# Nanobody edits against a DUF3343 domain-containing protein

Target, a DUF3343 domain-containing protein from Actinomycetota: MLFKSGWRNQQTKENLVQDYSVVTFYSTHHALKAEKVLKKEVEILVVPVPRSISANCGIALKFPTSEAKKTEEILARNRVAFEGIFPWPNG

Starting nanobody binder, numbered sequentially along the chain: QVQLVESGGGLVRTGGSLRLSCAASGSISSKLRFKWYRQAPGLQREWIATINSFGRTQYASSVEGRFTGSRENEETVYLYLNNLEPEDTAVYYCEVNIQFRPESYWGQGTQVTVSS

Modelled complex:
Amino acid sequence: MLFKSGWRNQQTKENLVQDYSVVTFYSTHHALKAEKVLKKEVEILVVPVPRSISANCGIALKFPTSEAKKTEEILARNRVAFEGIFPWPNG
Amino acid sequence: QVQLVESGGGLVRTGGSLRLSCAASGSISSKLRFKWYRQAPGLQREWIATINSFGRTQYASSVEGRFTGSRENEETVYLYLNNLEPEDTAVYYCEVNIQFRPESYWGQGTQVTVSS
């Protein structure tokens, strides 16, 4: 617990409540290429697509939400198509 | 188990600069994410900076432009405090976690005191 009531907390907004996102792909081939190019620059984890998310490929990449812009830039630079980026479901 | 040692705090005049360091030991993985926090007397601890395992940084708006985080190596980060003001007086803490793991580890803190 980093904060208590009665304190003006600008950092809560900037520190993002949701820590992770997931990117989905059109095929396993896309996902594997994405993993290869992203792991050099972004903290990623290969995960099953969460049950709450519809995707054409059953594997996805989990990454910090703060890295979403960088993730999209790297995929575009390497011409790797992705299906969507969603919040990682936190229970 | 990960243990952290913060250092580099001290007494400095308004407008001065300091470099804080945070060194982790006991880590098996090189994928450490570091965060800096501070706690002024009578106030709650506030997040001020994050340095991820690739060295990319994020800052609280209260310190952006004045403080700079950097990664020396996989186990050591720095926080450069520039243009210090008396309001920056606080104990500065380092937190580390291994990415995608829920556990966090904290240091004991280093005191920064900014005099008028």

Every structure and binding outcome here is computed rather than measured.

## CDR3 and the target's E43 and V17

Is a mutant combining S30R, Q99V and S104R predicted to bind more tightly or more loosely than the starting design? Binder Q99 rests against target E43, while neither serine makes a lasting contact.

Prediction: More tightly, and this mutant becomes the parent sequence. The binder shifts, V99 still rests against E43, and neither arginine finds a steady partner. No single edit can take the credit.

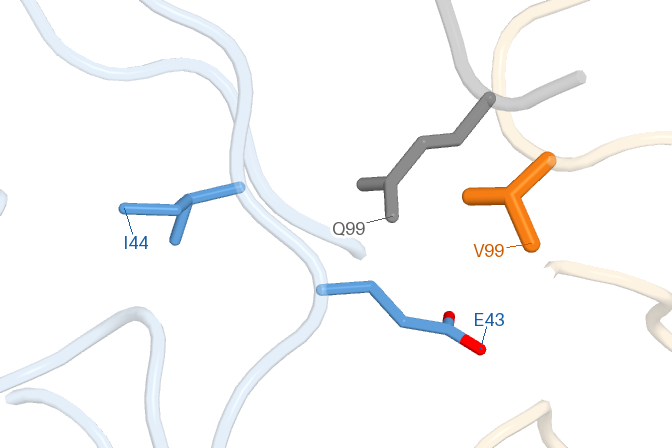
Q99V beside target E43 and I44, with the old side chain gray, the new one orange and target residues blue. These views use one predicted model apiece and draw its polar contacts as dashes; the text goes by what most predictions agree on, which may be fewer bonds.

Does N97I retain, exceed or fall short of the parent sequence's modelled binding? Binder N97 has no stable contact with the target.

Prediction: It exceeds it, and the edit is carried forward. I97 meets target V17, plausibly a better nonpolar match. As the binder resettles, its R33 also gains a hydrogen bond to target S66, a salt bridge with E67 and packing against E43.

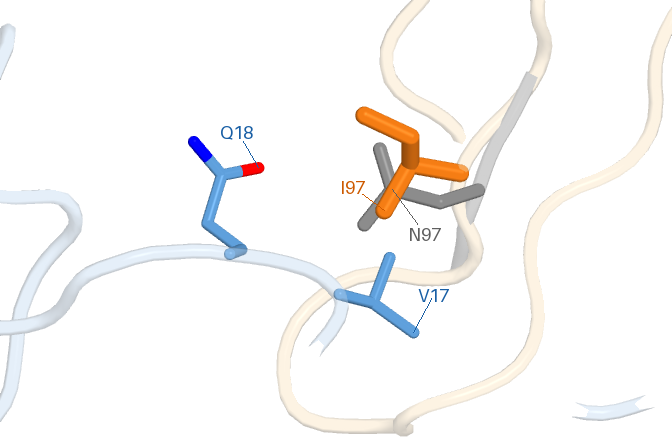
N97I near target V17 and Q18, with the old binder overlaid on the new pose.

## Aromatic and arginine contacts in CDR2 and CDR3

Would F54W be expected to raise or lower binding? Binder F54 lies along target K40, E41, V42 and E43.

Prediction: Lower it sharply, so the edit is dropped. The pose changes and W54 touches only E41 and V42. The larger ring probably cannot fit along the whole stretch.

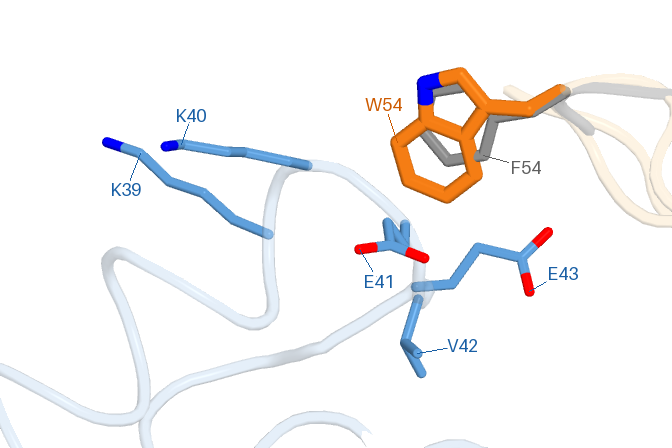
F54W beside target K39 through E43, with the old binder overlaid on the new pose.

With R104Y, would the modelled binder hold on more firmly? Binder R104 now leans on target V17 and hydrogen-bonds to its backbone.

Prediction: No, about as firmly as before, and R104 stays. In a shifted pose, Y104 bonds to the backbone of target R8 and touches T12. One set of contacts seems to substitute for the other.

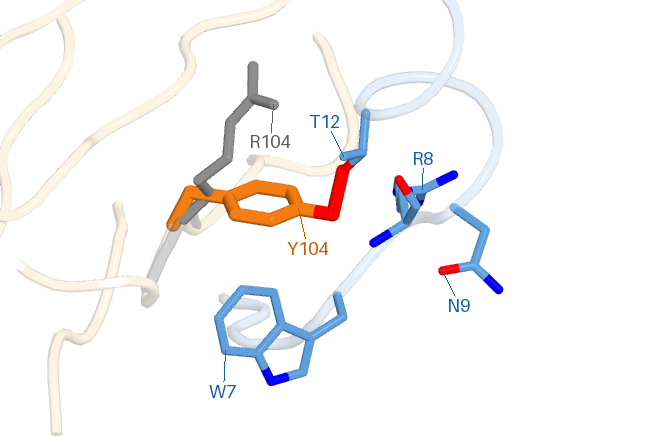
R104Y near target W7, R8, N9 and T12, with the old binder overlaid on the new pose.

Is the R56P mutant a tighter or a looser predicted binder? Binder R56 hydrogen-bonds to the backbone of target E41, forms a salt bridge with E67 and lies against K70.

Prediction: Far looser, and it is set aside. No reliable bound structure emerges. Proline offers neither arginine's charge nor its hydrogen bonds, and may also distort the loop.

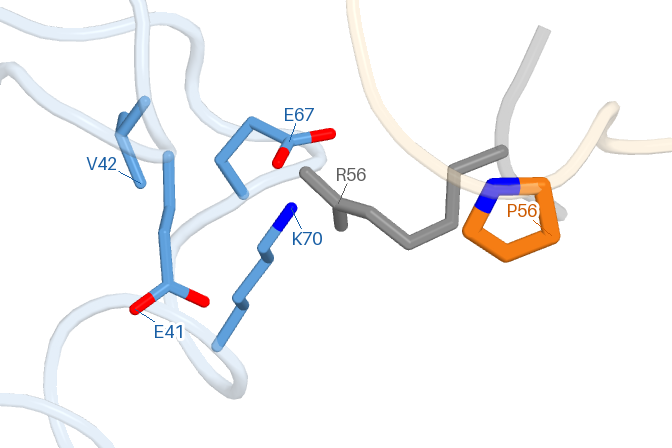
R56P with target E41, V42, E67 and K70.

Does F100H match, surpass or trail the parent sequence in computed binding? Binder F100 makes a backbone hydrogen bond to target Y20 and nestles among Y20, E43, I44, L45, K62 and F63.

Prediction: It surpasses it and becomes the new parent sequence. H100 keeps the Y20 bond and the packing on Y20, I44, L45 and K62, and adds a hydrogen bond to the E43 backbone. A ring that can also form polar bonds seems to suit this pocket. The pose adjusts too, bringing binder W47 against target E14.

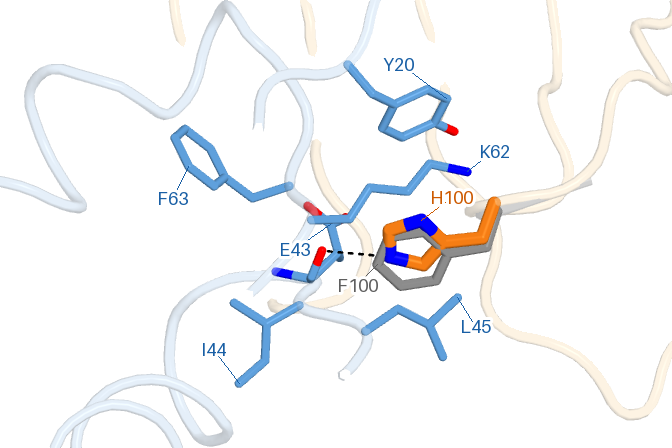
F100H among target Y20, E43, I44, L45, K62 and F63, with the old binder overlaid on the new pose.

## Around CDR2 and the target's acidic patch

Would N52T, S53D and E95L together be expected to strengthen or weaken binding? Binder N52 touches target E43 and hydrogen-bonds to E67. Binder S53 sits against E43, bonding through both backbone and side chain, while binder E95 has no steady partner.

Prediction: Weaken it greatly, and none is kept. The mutant has no dependable pose. D53 would put a negative charge beside E43, a plausible cause, but the edits cannot be separated.

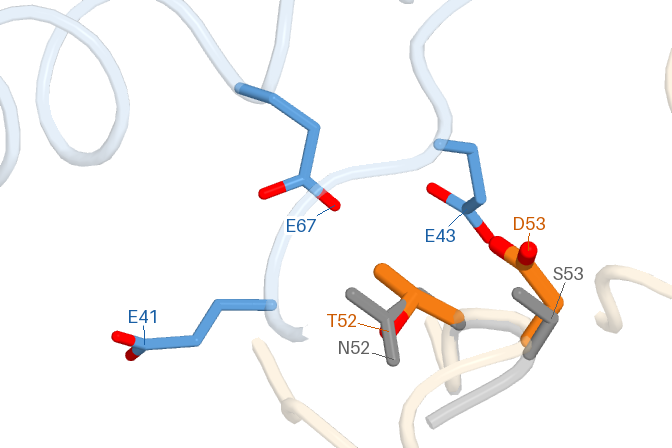
N52T and S53D near target E41, E43 and E67, with the mutant overlaid on the earlier pose.

Would T57I give the binder a firmer predicted grip? Binder T57 makes no consistent target contact.

Prediction: No, much the same grip, and the parent sequence stands. Although the pose moves, I57 also stays clear of the target, which probably explains the lack of effect.

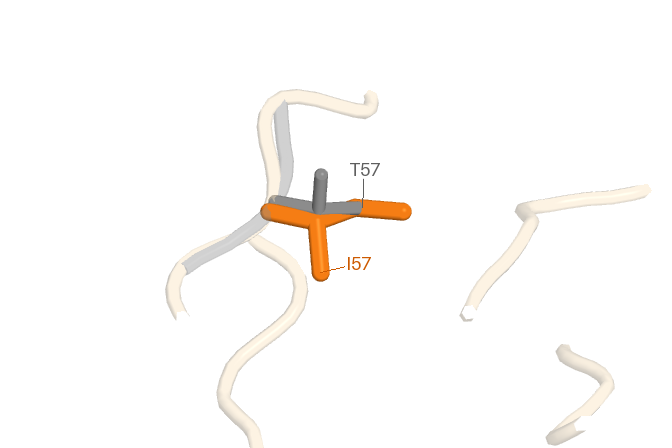
T57I, with no target residue close enough to be drawn.

Is S53I alone modelled as tighter or looser than the parent sequence? The serine's hydroxyl and backbone both hydrogen-bond to target E43.

Prediction: Looser, so serine stays. I53 keeps the backbone bond and the packing but has no hydroxyl to offer the carboxylate. The binder shifts, and its R33 loses the links to target S66 and E67. Both losses probably contribute.

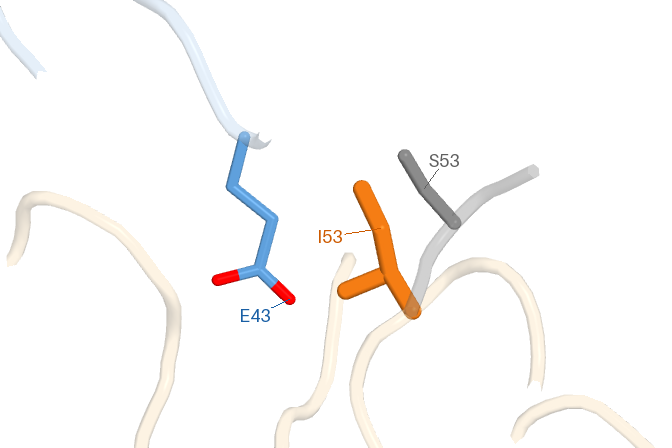
S53I beside target E43.

Does combining S53K, I97R and H100Y preserve, improve or reduce predicted binding? Binder S53 bonds to target E43, I97 now touches target Q18, and H100 fills the pocket by target Y20.

Prediction: It reduces it severely, and the mutant is discarded. No credible pose is found. Each edit enlarges a contacting side chain, so crowding is possible, but none can be singled out.

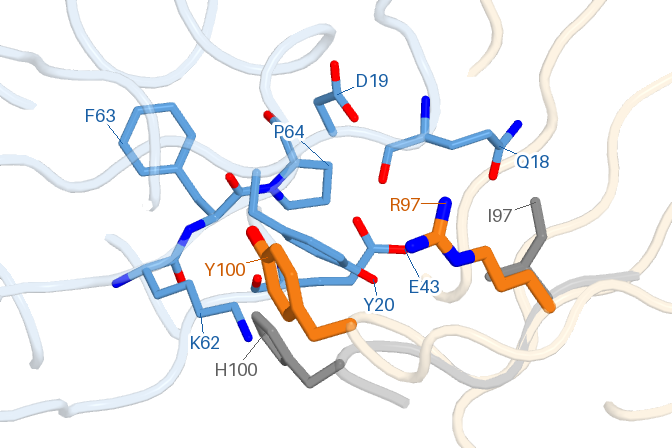
H100Y and I97R near target Q18, Y20, E43 and K62, with the mutant overlaid on the earlier pose.

Is R56Q expected to raise or lower affinity? Binder R56 reaches the target's E41 backbone and E67, at the price of lying near the like-charged K70.

Prediction: Lower it by a wide margin, so R56 stays. In an altered pose, Q56 bonds only to K70, and binder R33 stops packing against target E43. Relieving the repulsion apparently cannot repay the lost salt bridge and backbone bond.

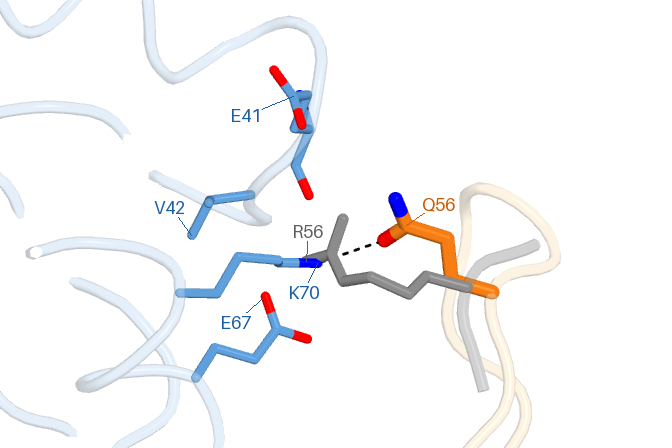
R56Q with target E41, V42, E67 and K70.

Carrying F54Q, would the modelled binder cling more firmly? The phenylalanine covers target K40 through E43.

Prediction: No, far less firmly, and the edit is left behind. Q54 only grazes target K39, K40, V42 and E43. In the shifted pose, binder R33 and N52 find new hydrogen bonds, but R33 releases target S66 and E67, and binder W47 leaves target E14. Taken with F54W, this suggests the site needs a flat ring of phenylalanine's size.

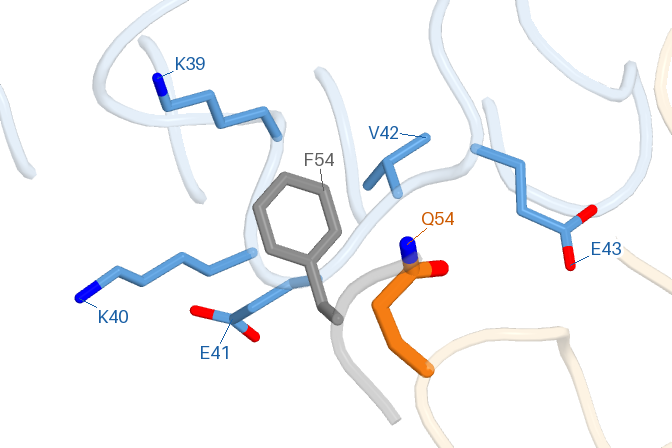
F54Q beside target K39 through E43.

Does T50Y make a tighter or a looser binder in the model? Binder T50 has no persistent contact with the target.

Prediction: Much looser, and threonine stays. No trustworthy complex forms. Lost contacts cannot explain this, though tyrosine may be too bulky for the space between the proteins.

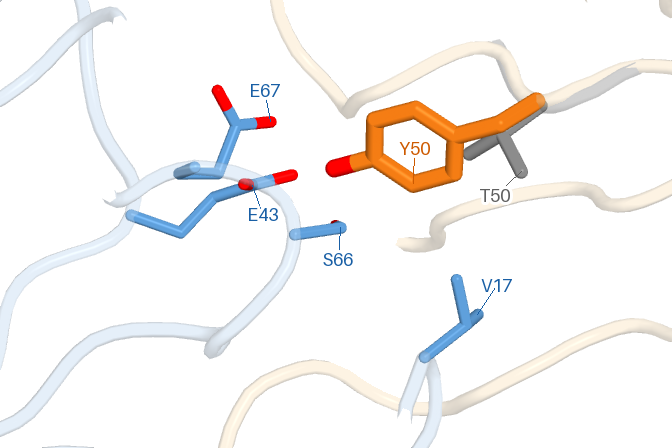
T50Y near target V17, E43, S66 and E67, with the mutant overlaid on the earlier pose.

## The target's L16 and E67

Does E95G equal, exceed or fall below the parent sequence's predicted binding? Binder E95 does not steadily touch the target.

Prediction: It exceeds it, and the edit joins the parent sequence. G95 only brushes target L16, but the pose changes. Binder Y37 now packs against L16, and binder R33 touches and bonds to target Q18. Binder R56 escapes the nearby charge of target K70, while binder W47 loses target E14. Removing the glutamate may make room for the L16 loop.

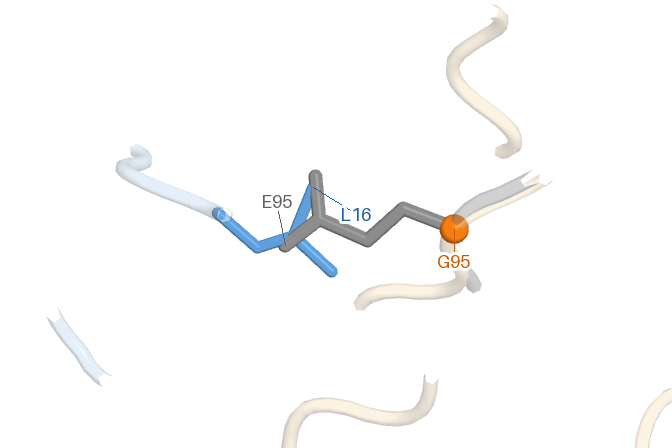
E95G beside target L16, with the old binder overlaid on the new pose.

Should Y105E be expected to increase or decrease binding? Binder Y105 makes only glancing contact with target L16.

Prediction: Decrease it steeply, so tyrosine stays. E105 skims L16 as well, but binder Y37 loses L16, binder R33 loses its packing on target E43, and binder R56 again nears the charge of target K70. A carboxylate may be unwelcome beside the leucine, though so light a contact hardly explains the size of the drop.

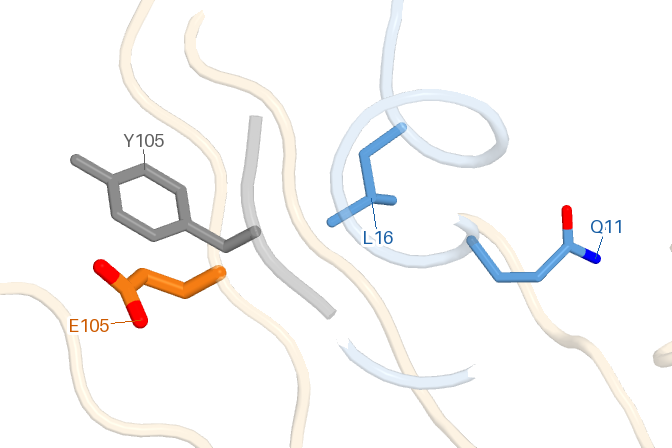
Y105E near target Q11 and L16.

With R56K, would the predicted hold be firmer? Binder R56 still engages the target's E41 backbone, E67 and K70.

Prediction: No, less firm, and arginine is retained. K56 merely grazes K70, and a new bond from binder W106 to the target T12 backbone does not compensate. Lysine's charge may explain why it loses less than glutamine or proline, but spanning E41 and E67 seems to need arginine's longer, forked side chain.

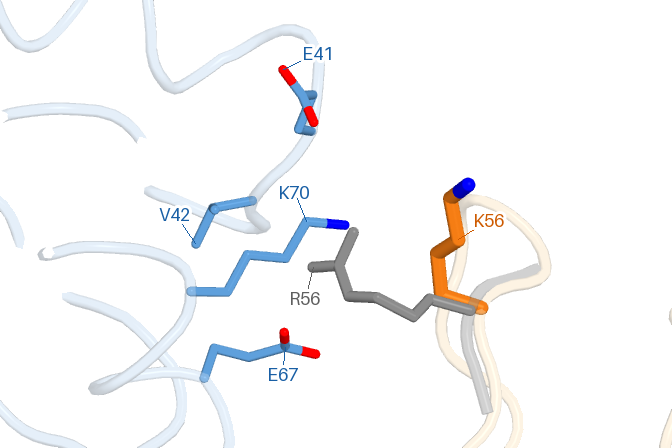
R56K with target E41, V42, E67 and K70.

## The whole interface

The best design carries S30R, E95G, N97I, Q99V, F100H and S104R. It is predicted to bind far better than the start, with a confidently modelled interface.

Its sequence: QVQLVESGGGLVRTGGSLRLSCAASGSISRKLRFKWYRQAPGLQREWIATINSFGRTQYASSVEGRFTGSRENEETVYLYLNNLEPEDTAVYYCGVIIVHRPERYWGQGTQVTVSS

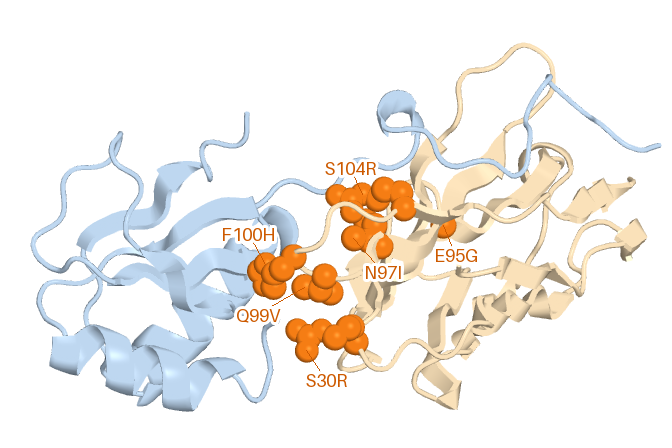
The final complex, with the target pale blue, the binder pale orange and side chains that differ from the start as orange spheres.

What does this target want from a binder? Around its acidic E43 and E67, the predictions favor hydrogen-bond donors and arginines. Binder R33 bridges to both glutamates, N52 bonds to E67, a small hydroxyl at 53 serves E43, and R56 links E67 to the E41 backbone.

They favor phenylalanine at binder position 54, along target K40 to E43, and histidine at 100, in the pocket by target Y20. Near target L16 to Q18, they favor nonpolar I97 and a minimal G95, with binder Y37 resting on L16. Binder positions 57 and 104 each tolerate the replacement tried.

The predictions argue against tryptophan or glutamine at 54, isoleucine at 53, and proline, glutamine or even lysine at 56. They also disfavor tyrosine at 50 and glutamate at 105, although the original residues there hardly touch the target.